The target was a bacterial type II toxin of the RelE/ParE family: MEKSKVLIFPSAKRDLQEIVDYINQQSSFDDVTLYDELVNSIGLLSQMPMRHPSIKNPLLRAKGYRVLVVRSYLVFYVVIGNVVQIRRILHGKRRYEFLL

The starting binder was a nanobody (VHH): QVQLVESGGALVQPGGSLRLSCAASGFDILFSSIRWYRQAPGKEREWVAYILNFLGNASYEDSVKGRFTISRDDARNTVYLQMNSLKPEDTAVYYCAKAKGVLRRGLIDSWGQGTQVTVSS

Modelled complex:
């Protein structure tokens, strides 16, 4: 199976950094494993990027968005050619439609 | 199979510099934290530096901070340790290791075979 390349967009990199900063402030076991789970789950997209559902919102689906769920966080990505583009990593309680 | 191969260890004089390499195969370093450890004669293996997967944030043990720099080349799947201002107390076998992440600091999936660094006058 040929692997796709995973590209993290600047916006998603900032999202992830905010999560790391939060984890560093809290130090709970559950919070600290979140980063590992996010990164591991994103890494698996290199193998089967189309495994996760398209987003249900019609406007975002038209833009090609798919969603990977990790705990309470949503990883929004698109697949263009052999590249998986990680666009945002947002908490599921946010009204993310306006952030994409 | 996961493999880590260290290279670049040598005999150097105090104040000298060395660049160690850790070539990884069987996994993608973008998705795994890579750490450097060292073991001096008669001592336990100790952490030296790590580079966070994805974000690439670096962290260093206090005694090497400012002298050592960890970096990575994702295209070559290789992590480097640039060691400057070397001191006799830096003499050790240096190991790179694949870890599961920041949380799992004590959990190592795989070790390299090590490369000897000797700093003596």
């Amino acid at each position: 199976m040929e692997k796709s390349k995973v590209l993290i967009f600047p916006s998603a990199k900032r999202d992830l950094q905010e999560i790391v900063d939060y984890i560093n402030q809290q130090s709970s076991f559950d919070d600290v494993t979140l980063y590992d789970e996010l990164v591991n789950s994103i890494g698996l997209l290199s193998q089967m990027p189309m495994r996760h559902p398209s987003i249900k919102n019609p406007l975002l689906r038209a833009k090609g968005y798919r969603v990977l769920v990790v705990r309470s966080y949503l990883v929004f990505y698109v697949v263009i050619g052999n590249v998986v583009q990680i666009r945002r990593i947002l908490h599921g309680k946010r009204r993310y439609e306006f952030l994409l | 199979q996961v493999q880590l191969v260290e290279s670049g260890g040598a005999l150097v004089q105090p104040g000298g510099s060395l660049r160690l390499s850790c070539a990884a195969s069987g996994f993608d370093i973008l998705f795994s934290s890579i750490r450097w450890y060292r073991q001096a004669p008669g001592k336990e293996r100790e952490w030296v530096a790590y580079i966070l997967n994805f974000l690439g944030n670096a962290s260093y043990e206090d005694s090497v901070k400012g002298r050592f720099t960890i970096s990575r080349d994702d295209a070559r799947n290789t992590v480097y340790l640039q060691m400057n201002s070397l001191k006799p107390e830096d003499t050790a076998v240096y190991y790179c290791a694949k870890a599961k992440g920041v949380l799992r600091r004590g959990l190592i999936d795989s070790w390299g075979q090590g490369t000897q660094v000797t700093v003596s006058s």

The site comprised target strand residues Val6 and Ile8 and a helical surface on which Leu16, Val20, Ile23, Val32, Tyr35, Val39, Ile42 and Gly43 lay alongside the polar Lys13, Gln17, Asp36 and Asn40. All structures and outcomes described here were computed, not measured. Numbering runs sequentially along each chain and follows no antibody scheme. Each design was made by swapping binder residues in the best design so far, termed the incumbent. The starting nanobody could not be placed reliably on the target.

The design with tryptophan in place of Asn53 and valine in place of Leu55, both in CDR2, was predicted to be affinity-lowering. It exchanged a small amide for a bulky ring and shortened an aliphatic side chain. Neither binder had a dependable pose, so contacts could not explain the result.

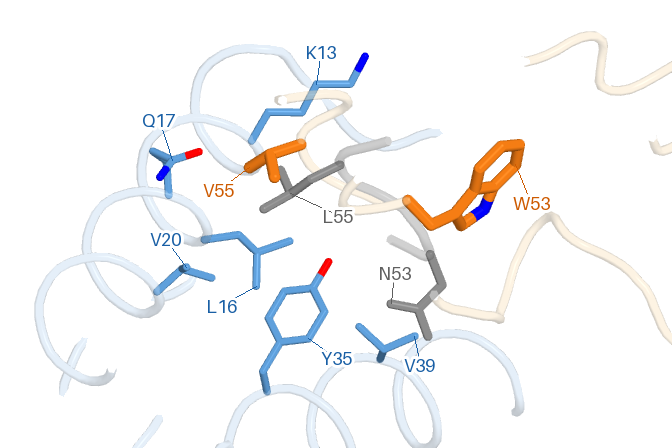
Tryptophan in place of Asn53 and valine in place of Leu55, with old side chains gray, new ones orange and target residues, including Leu16, Tyr35 and Val39, blue. Throughout, dashed lines are the polar contacts of just the one model drawn; the description keeps to bonds found in a majority of the models.

Introducing phenylalanine in place of Leu55 and asparagine in place of CDR3 Leu103 decreased the predicted affinity. One leucine became aromatic and the other polar, but the binding mode remained uncertain and neither swap could be singled out.

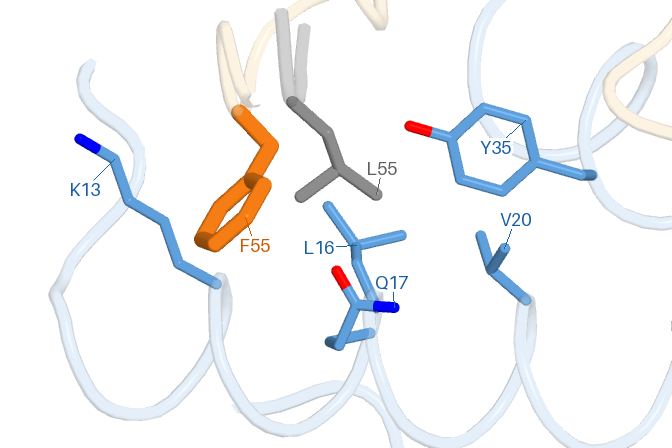
Phenylalanine in place of Leu55, with target Lys13, Leu16, Gln17, Val20 and Tyr35.

Tryptophan in place of Phe31, tyrosine in place of Leu52 and histidine in place of Lys100 gave a predicted affinity loss. These swaps put a new ring into each of the three CDRs without establishing a reliable orientation.

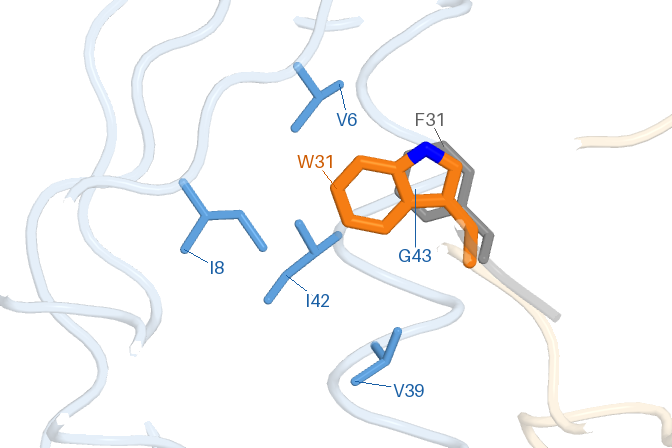
Tryptophan in place of Phe31, with target Val6, Ile8, Val39, Ile42 and Gly43.

With histidine in place of Phe31, aspartate in place of Leu55 and arginine in place of Gly101, interaction with the target was predicted to be disfavoured. Two hydrophobic side chains became polar or charged, and CDR3 lost a flexible glycine. Again there were no trustworthy contacts to interpret.

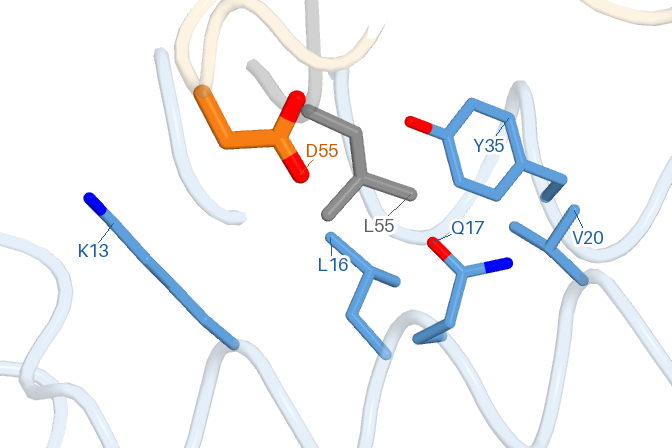
Aspartate in place of Leu55, with target Lys13, Leu16, Gln17, Val20 and Tyr35.

The design carrying only lysine in place of Leu55 underperformed the incumbent in the predictions. Its placement was also unresolved, but the single swap suggested that this CDR2 position preferred leucine to a long, charged side chain.

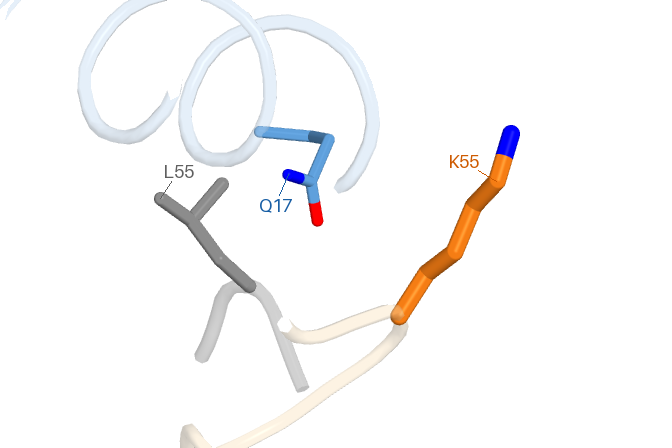
Lysine in place of Leu55, with target Gln17 and the old binder laid onto the new pose.

The design with leucine in place of Val102, in CDR3, was predicted to be affinity-enhancing. A defined pose emerged, in which Leu102 rested against target Tyr35 and formed a backbone hydrogen bond with target Asp36. Leucine reaches farther than valine and branches farther from the backbone, which may have helped the loop settle against the helix. This design became the incumbent.

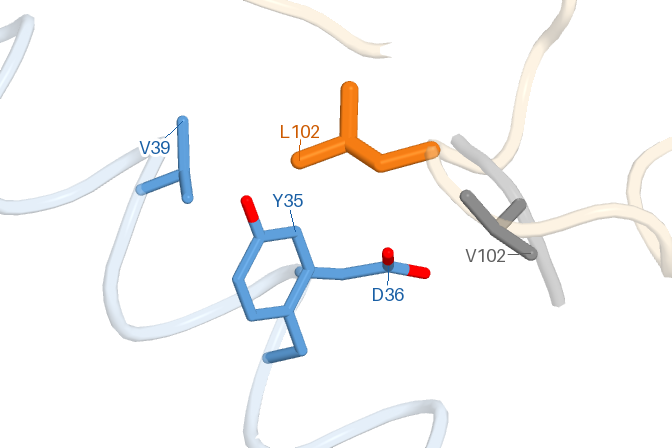
Leucine in place of Val102, with target Tyr35, Asp36 and Val39.

Introducing methionine in place of Phe31 and isoleucine in place of Leu103 lowered the expected affinity. In the incumbent, Phe31 of CDR1 covered target Val6, Val39, Ile42 and Gly43, while Leu103 met target Val32. The new design could not be placed reliably. Since both swaps preserved hydrophobicity, shape probably mattered at one or both positions.

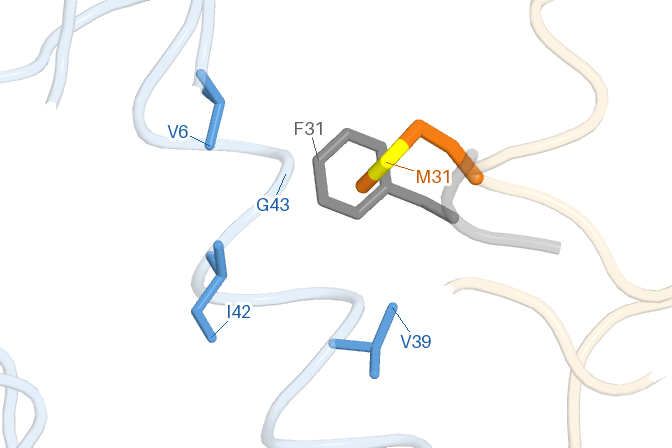
Methionine in place of Phe31, with target Val6, Val39, Ile42 and Gly43.

Prolines in place of Leu102 and Arg105 led to a predicted loss of affinity. The pose shifted, and Pro102 only grazed target Asn40, giving up leucine's packing with target Tyr35 and its backbone bond to Asp36. Proline has no backbone NH to donate, which may explain the missing bond. Binder position 105 made no stable contact before or after, and new packing between binder Asn53 and target Val39 evidently did not compensate.

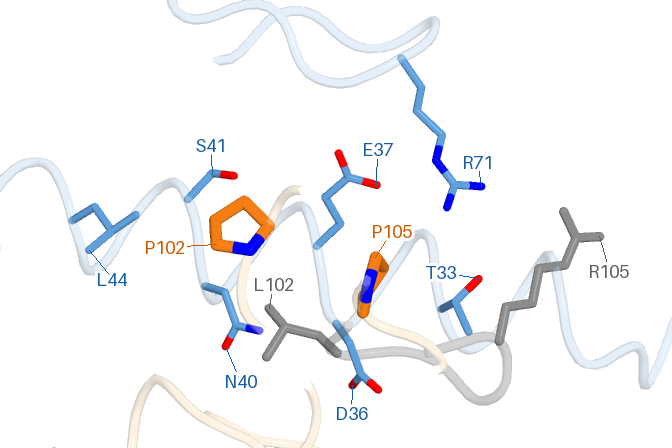
Prolines in place of Leu102 and Arg105, with target residues including Asp36 and Asn40, and the old binder laid onto the new pose.

With serine in place of Gly101 and proline in place of Leu102, binding was predicted to be strongly disfavoured. Gly101 had only brushed target Asp36, whereas Leu102 had engaged both that residue and target Tyr35. No reliable pose survived. Restricting two consecutive backbone positions may have distorted CDR3, although their contributions were not separated.

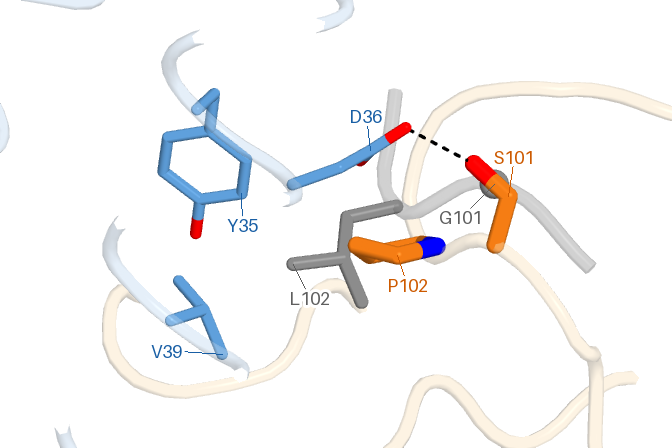
Serine in place of Gly101 and proline in place of Leu102, with target Tyr35, Asp36 and Val39.

The design with tyrosine in place of Phe31 fell far below the incumbent in the predictions. One added hydroxyl was enough to leave the pose undefined. The phenyl ring had occupied a nonpolar patch around target Val6, Val39, Ile42 and Gly43, where a hydroxyl would plausibly be crowded or lack a hydrogen-bonding partner.

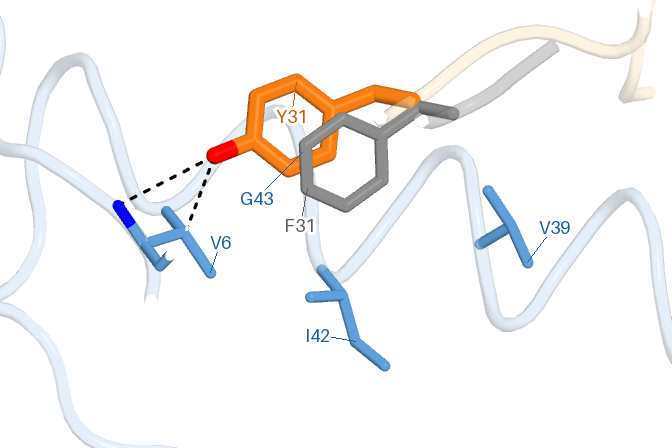
Tyrosine in place of Phe31, with target Val6, Val39, Ile42 and Gly43.

Histidine in place of Phe31, this time alone, was predicted to be strongly affinity-lowering. The binder again lost its defined placement. Imidazole is smaller and more polar than a phenyl ring and probably covered the same patch poorly, so aromatic character alone appeared insufficient.

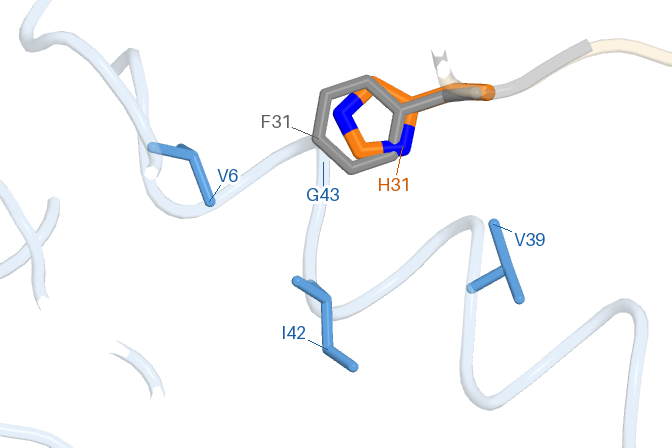
Histidine in place of Phe31, laid onto the earlier design's pose, with target Val6, Val39, Ile42 and Gly43.

Introducing phenylalanine in place of Leu52 and leucine in place of Phe54 decreased the computed affinity. Leu52 had lain against target Tyr35, and Phe54 against target Ile8, Leu16 and Val39; afterwards the pose was uncertain. The composition of CDR2 was unchanged, suggesting that the location of the ring mattered beyond overall hydrophobicity.

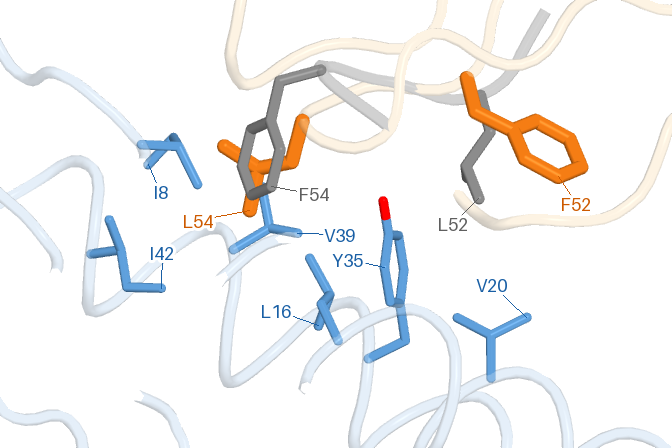
Phenylalanine in place of Leu52 and leucine in place of Phe54, with target residues including Ile8, Leu16, Tyr35 and Val39.

Threonine in place of Ala58, serine in place of Gly101 and proline in place of Arg105 yielded a predicted affinity gain. Binder positions 58 and 105 still lacked persistent contacts, and Ser101 lightly touched target Val32 as well as Asp36. Elsewhere, binder Asn53 gained packing with target Val39, and binder Arg104 replaced Leu103 against target Val32. The benefit may therefore have come through loop conformation, though no single swap could be credited. All three were carried forward.

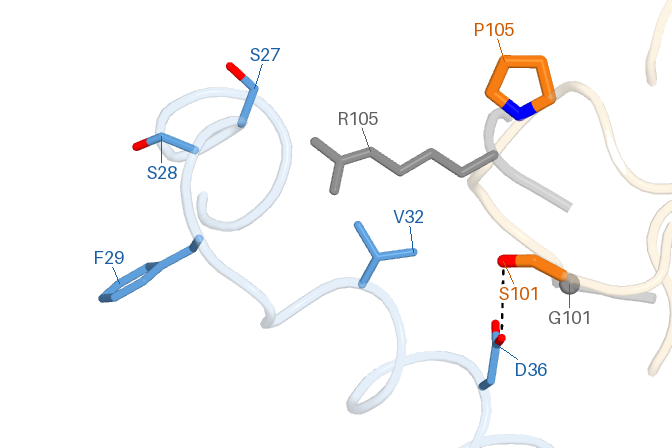
Serine in place of Gly101 and proline in place of Arg105, with target residues including Phe29, Val32 and Asp36.

With isoleucine in place of Leu52 and threonine in place of Leu102, the modelled interaction was disfavoured. Ile52 scarcely reached target Tyr35, against which leucine had packed. Thr102 kept its contact with target Tyr35 and its backbone bond to Asp36, and added a second hydrogen bond there, but lost packing with Asp36 and Val39. Neither that bond nor a new contact between binder Arg104 and target Phe29 seemed to repay the reduced coverage by the two β-branched residues.

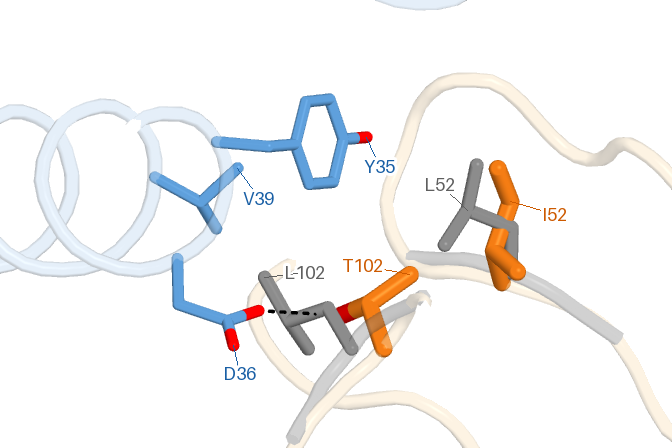
Isoleucine in place of Leu52 and threonine in place of Leu102, with target Tyr35, Asp36 and Val39.

The design with valine in place of Asn53, isoleucine in place of Phe54 and proline in place of Leu102 roughly matched the incumbent in the predictions and was not retained. Val53 gave up a hydrogen bond to target Tyr35 and packing with Tyr35 and Val39. Ile54 kept target Leu16 but traded Ile8 for Val39, while binder Leu55 moved from target Tyr35 to Val20. Pro102 still lay against target Tyr35 and Asp36, without the backbone bond or the Val39 contact. Proline's cost thus either depended on context or was offset by another swap.

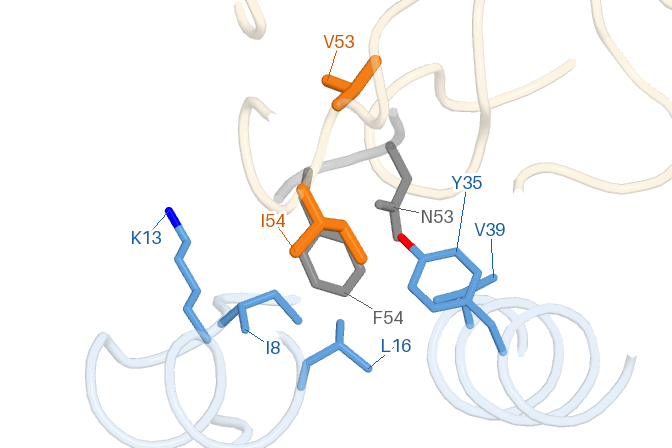
Valine in place of Asn53 and isoleucine in place of Phe54, with target residues including Ile8, Leu16, Tyr35 and Val39.

The design with valine in place of Asn53 and glutamate in place of CDR3 Leu107 was predicted to be affinity-enhancing. Neither new residue contacted the target steadily, and nor had Leu107. The contacts of Asn53 with target Tyr35 and Val39 disappeared, as did that of binder Leu55 with Tyr35, while binder Phe54 gained target Ile42. CDR2 may have seated its ring better, but the contacts did not fully explain the gain or distinguish the swaps. Both entered the incumbent.

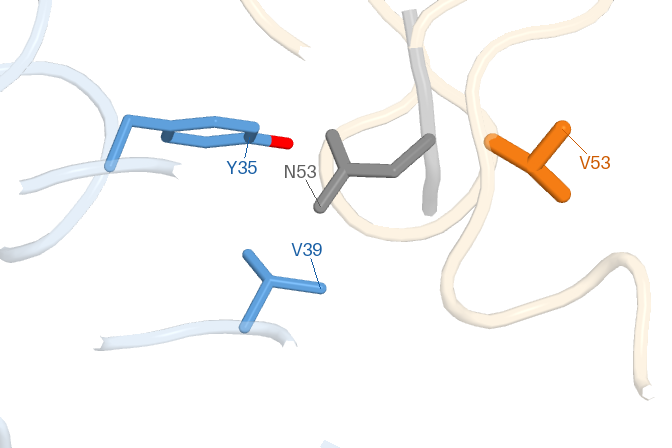
Valine in place of Asn53, with target Tyr35 and Val39.

Introducing glycine in place of Phe54, phenylalanine in place of Leu102 and lysine in place of Arg104 sharply decreased the predicted affinity. Phe54 had spanned target Ile8, Leu16, Val39 and Ile42, Leu102 had engaged target Tyr35, Asp36 and Val39, and Arg104 had leaned on target Val32. No dependable pose remained. Removing one ring probably left a gap and adding another may have caused crowding, but the effects were not isolated.

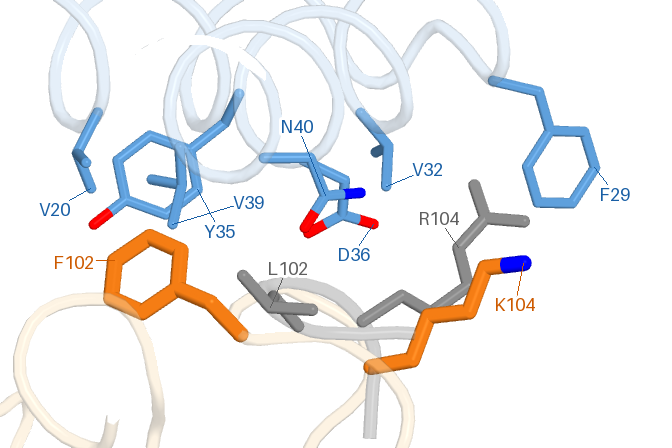
Phenylalanine in place of Leu102 and lysine in place of Arg104, with target residues including Val32, Tyr35, Asp36 and Val39.

The best design overall differed from the start by Val53, Thr58, Ser101, Leu102, Pro105 and Glu107. It ranked far above the starting nanobody, and its interface was predicted with moderate confidence.

Its sequence was: QVQLVESGGALVQPGGSLRLSCAASGFDILFSSIRWYRQAPGKEREWVAYILVFLGNTSYEDSVKGRFTISRDDARNTVYLQMNSLKPEDTAVYYCAKAKSLLRPGEIDSWGQGTQVTVSS

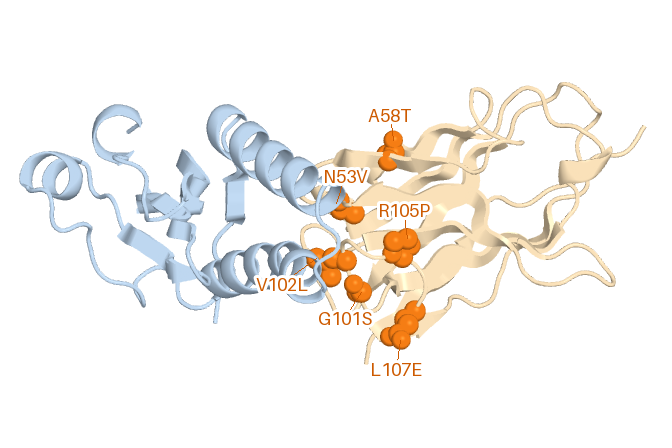
The final complex, with the target pale blue, the binder pale orange and side chains that differ from the start as orange spheres.

The predictions favoured a binder that covered this target's hydrophobic surface with well-fitted nonpolar side chains from all three CDRs. Phenylalanine was preferred at binder position 31, over target Val6, Val39, Ile42 and Gly43. Position 54 appeared to need a substantial hydrophobic group against target Leu16 and Val39, with phenylalanine retained and isoleucine tolerated in one combination. Leucines served at position 52 against target Tyr35, at 55 against target Lys13, Leu16 and Gln17, at 102 against target Tyr35, Asp36 and Val39, and at 103 against target Val20, Ile23 and Tyr35. Polar recognition centred on target Asp36, which formed hydrogen bonds with binder Ser101 and backbone hydrogen bonds with Leu102 and Leu103. Binder Asn57 bonded to target Gln17, and binder Arg104 rested on target Val32.

The predictions argued most clearly against polar rings at binder position 31, and also against lysine at 55 and valine at 102. Combined swaps further cautioned against removing the side chain at 54, replacing the leucines at 52, 102 and 103, or trading packing for an extra hydrogen bond. Positions with little direct contact, such as 53, 58, 105 and 107, accepted changes within favoured combinations, possibly by adjusting how the loops presented their hydrophobic side chains.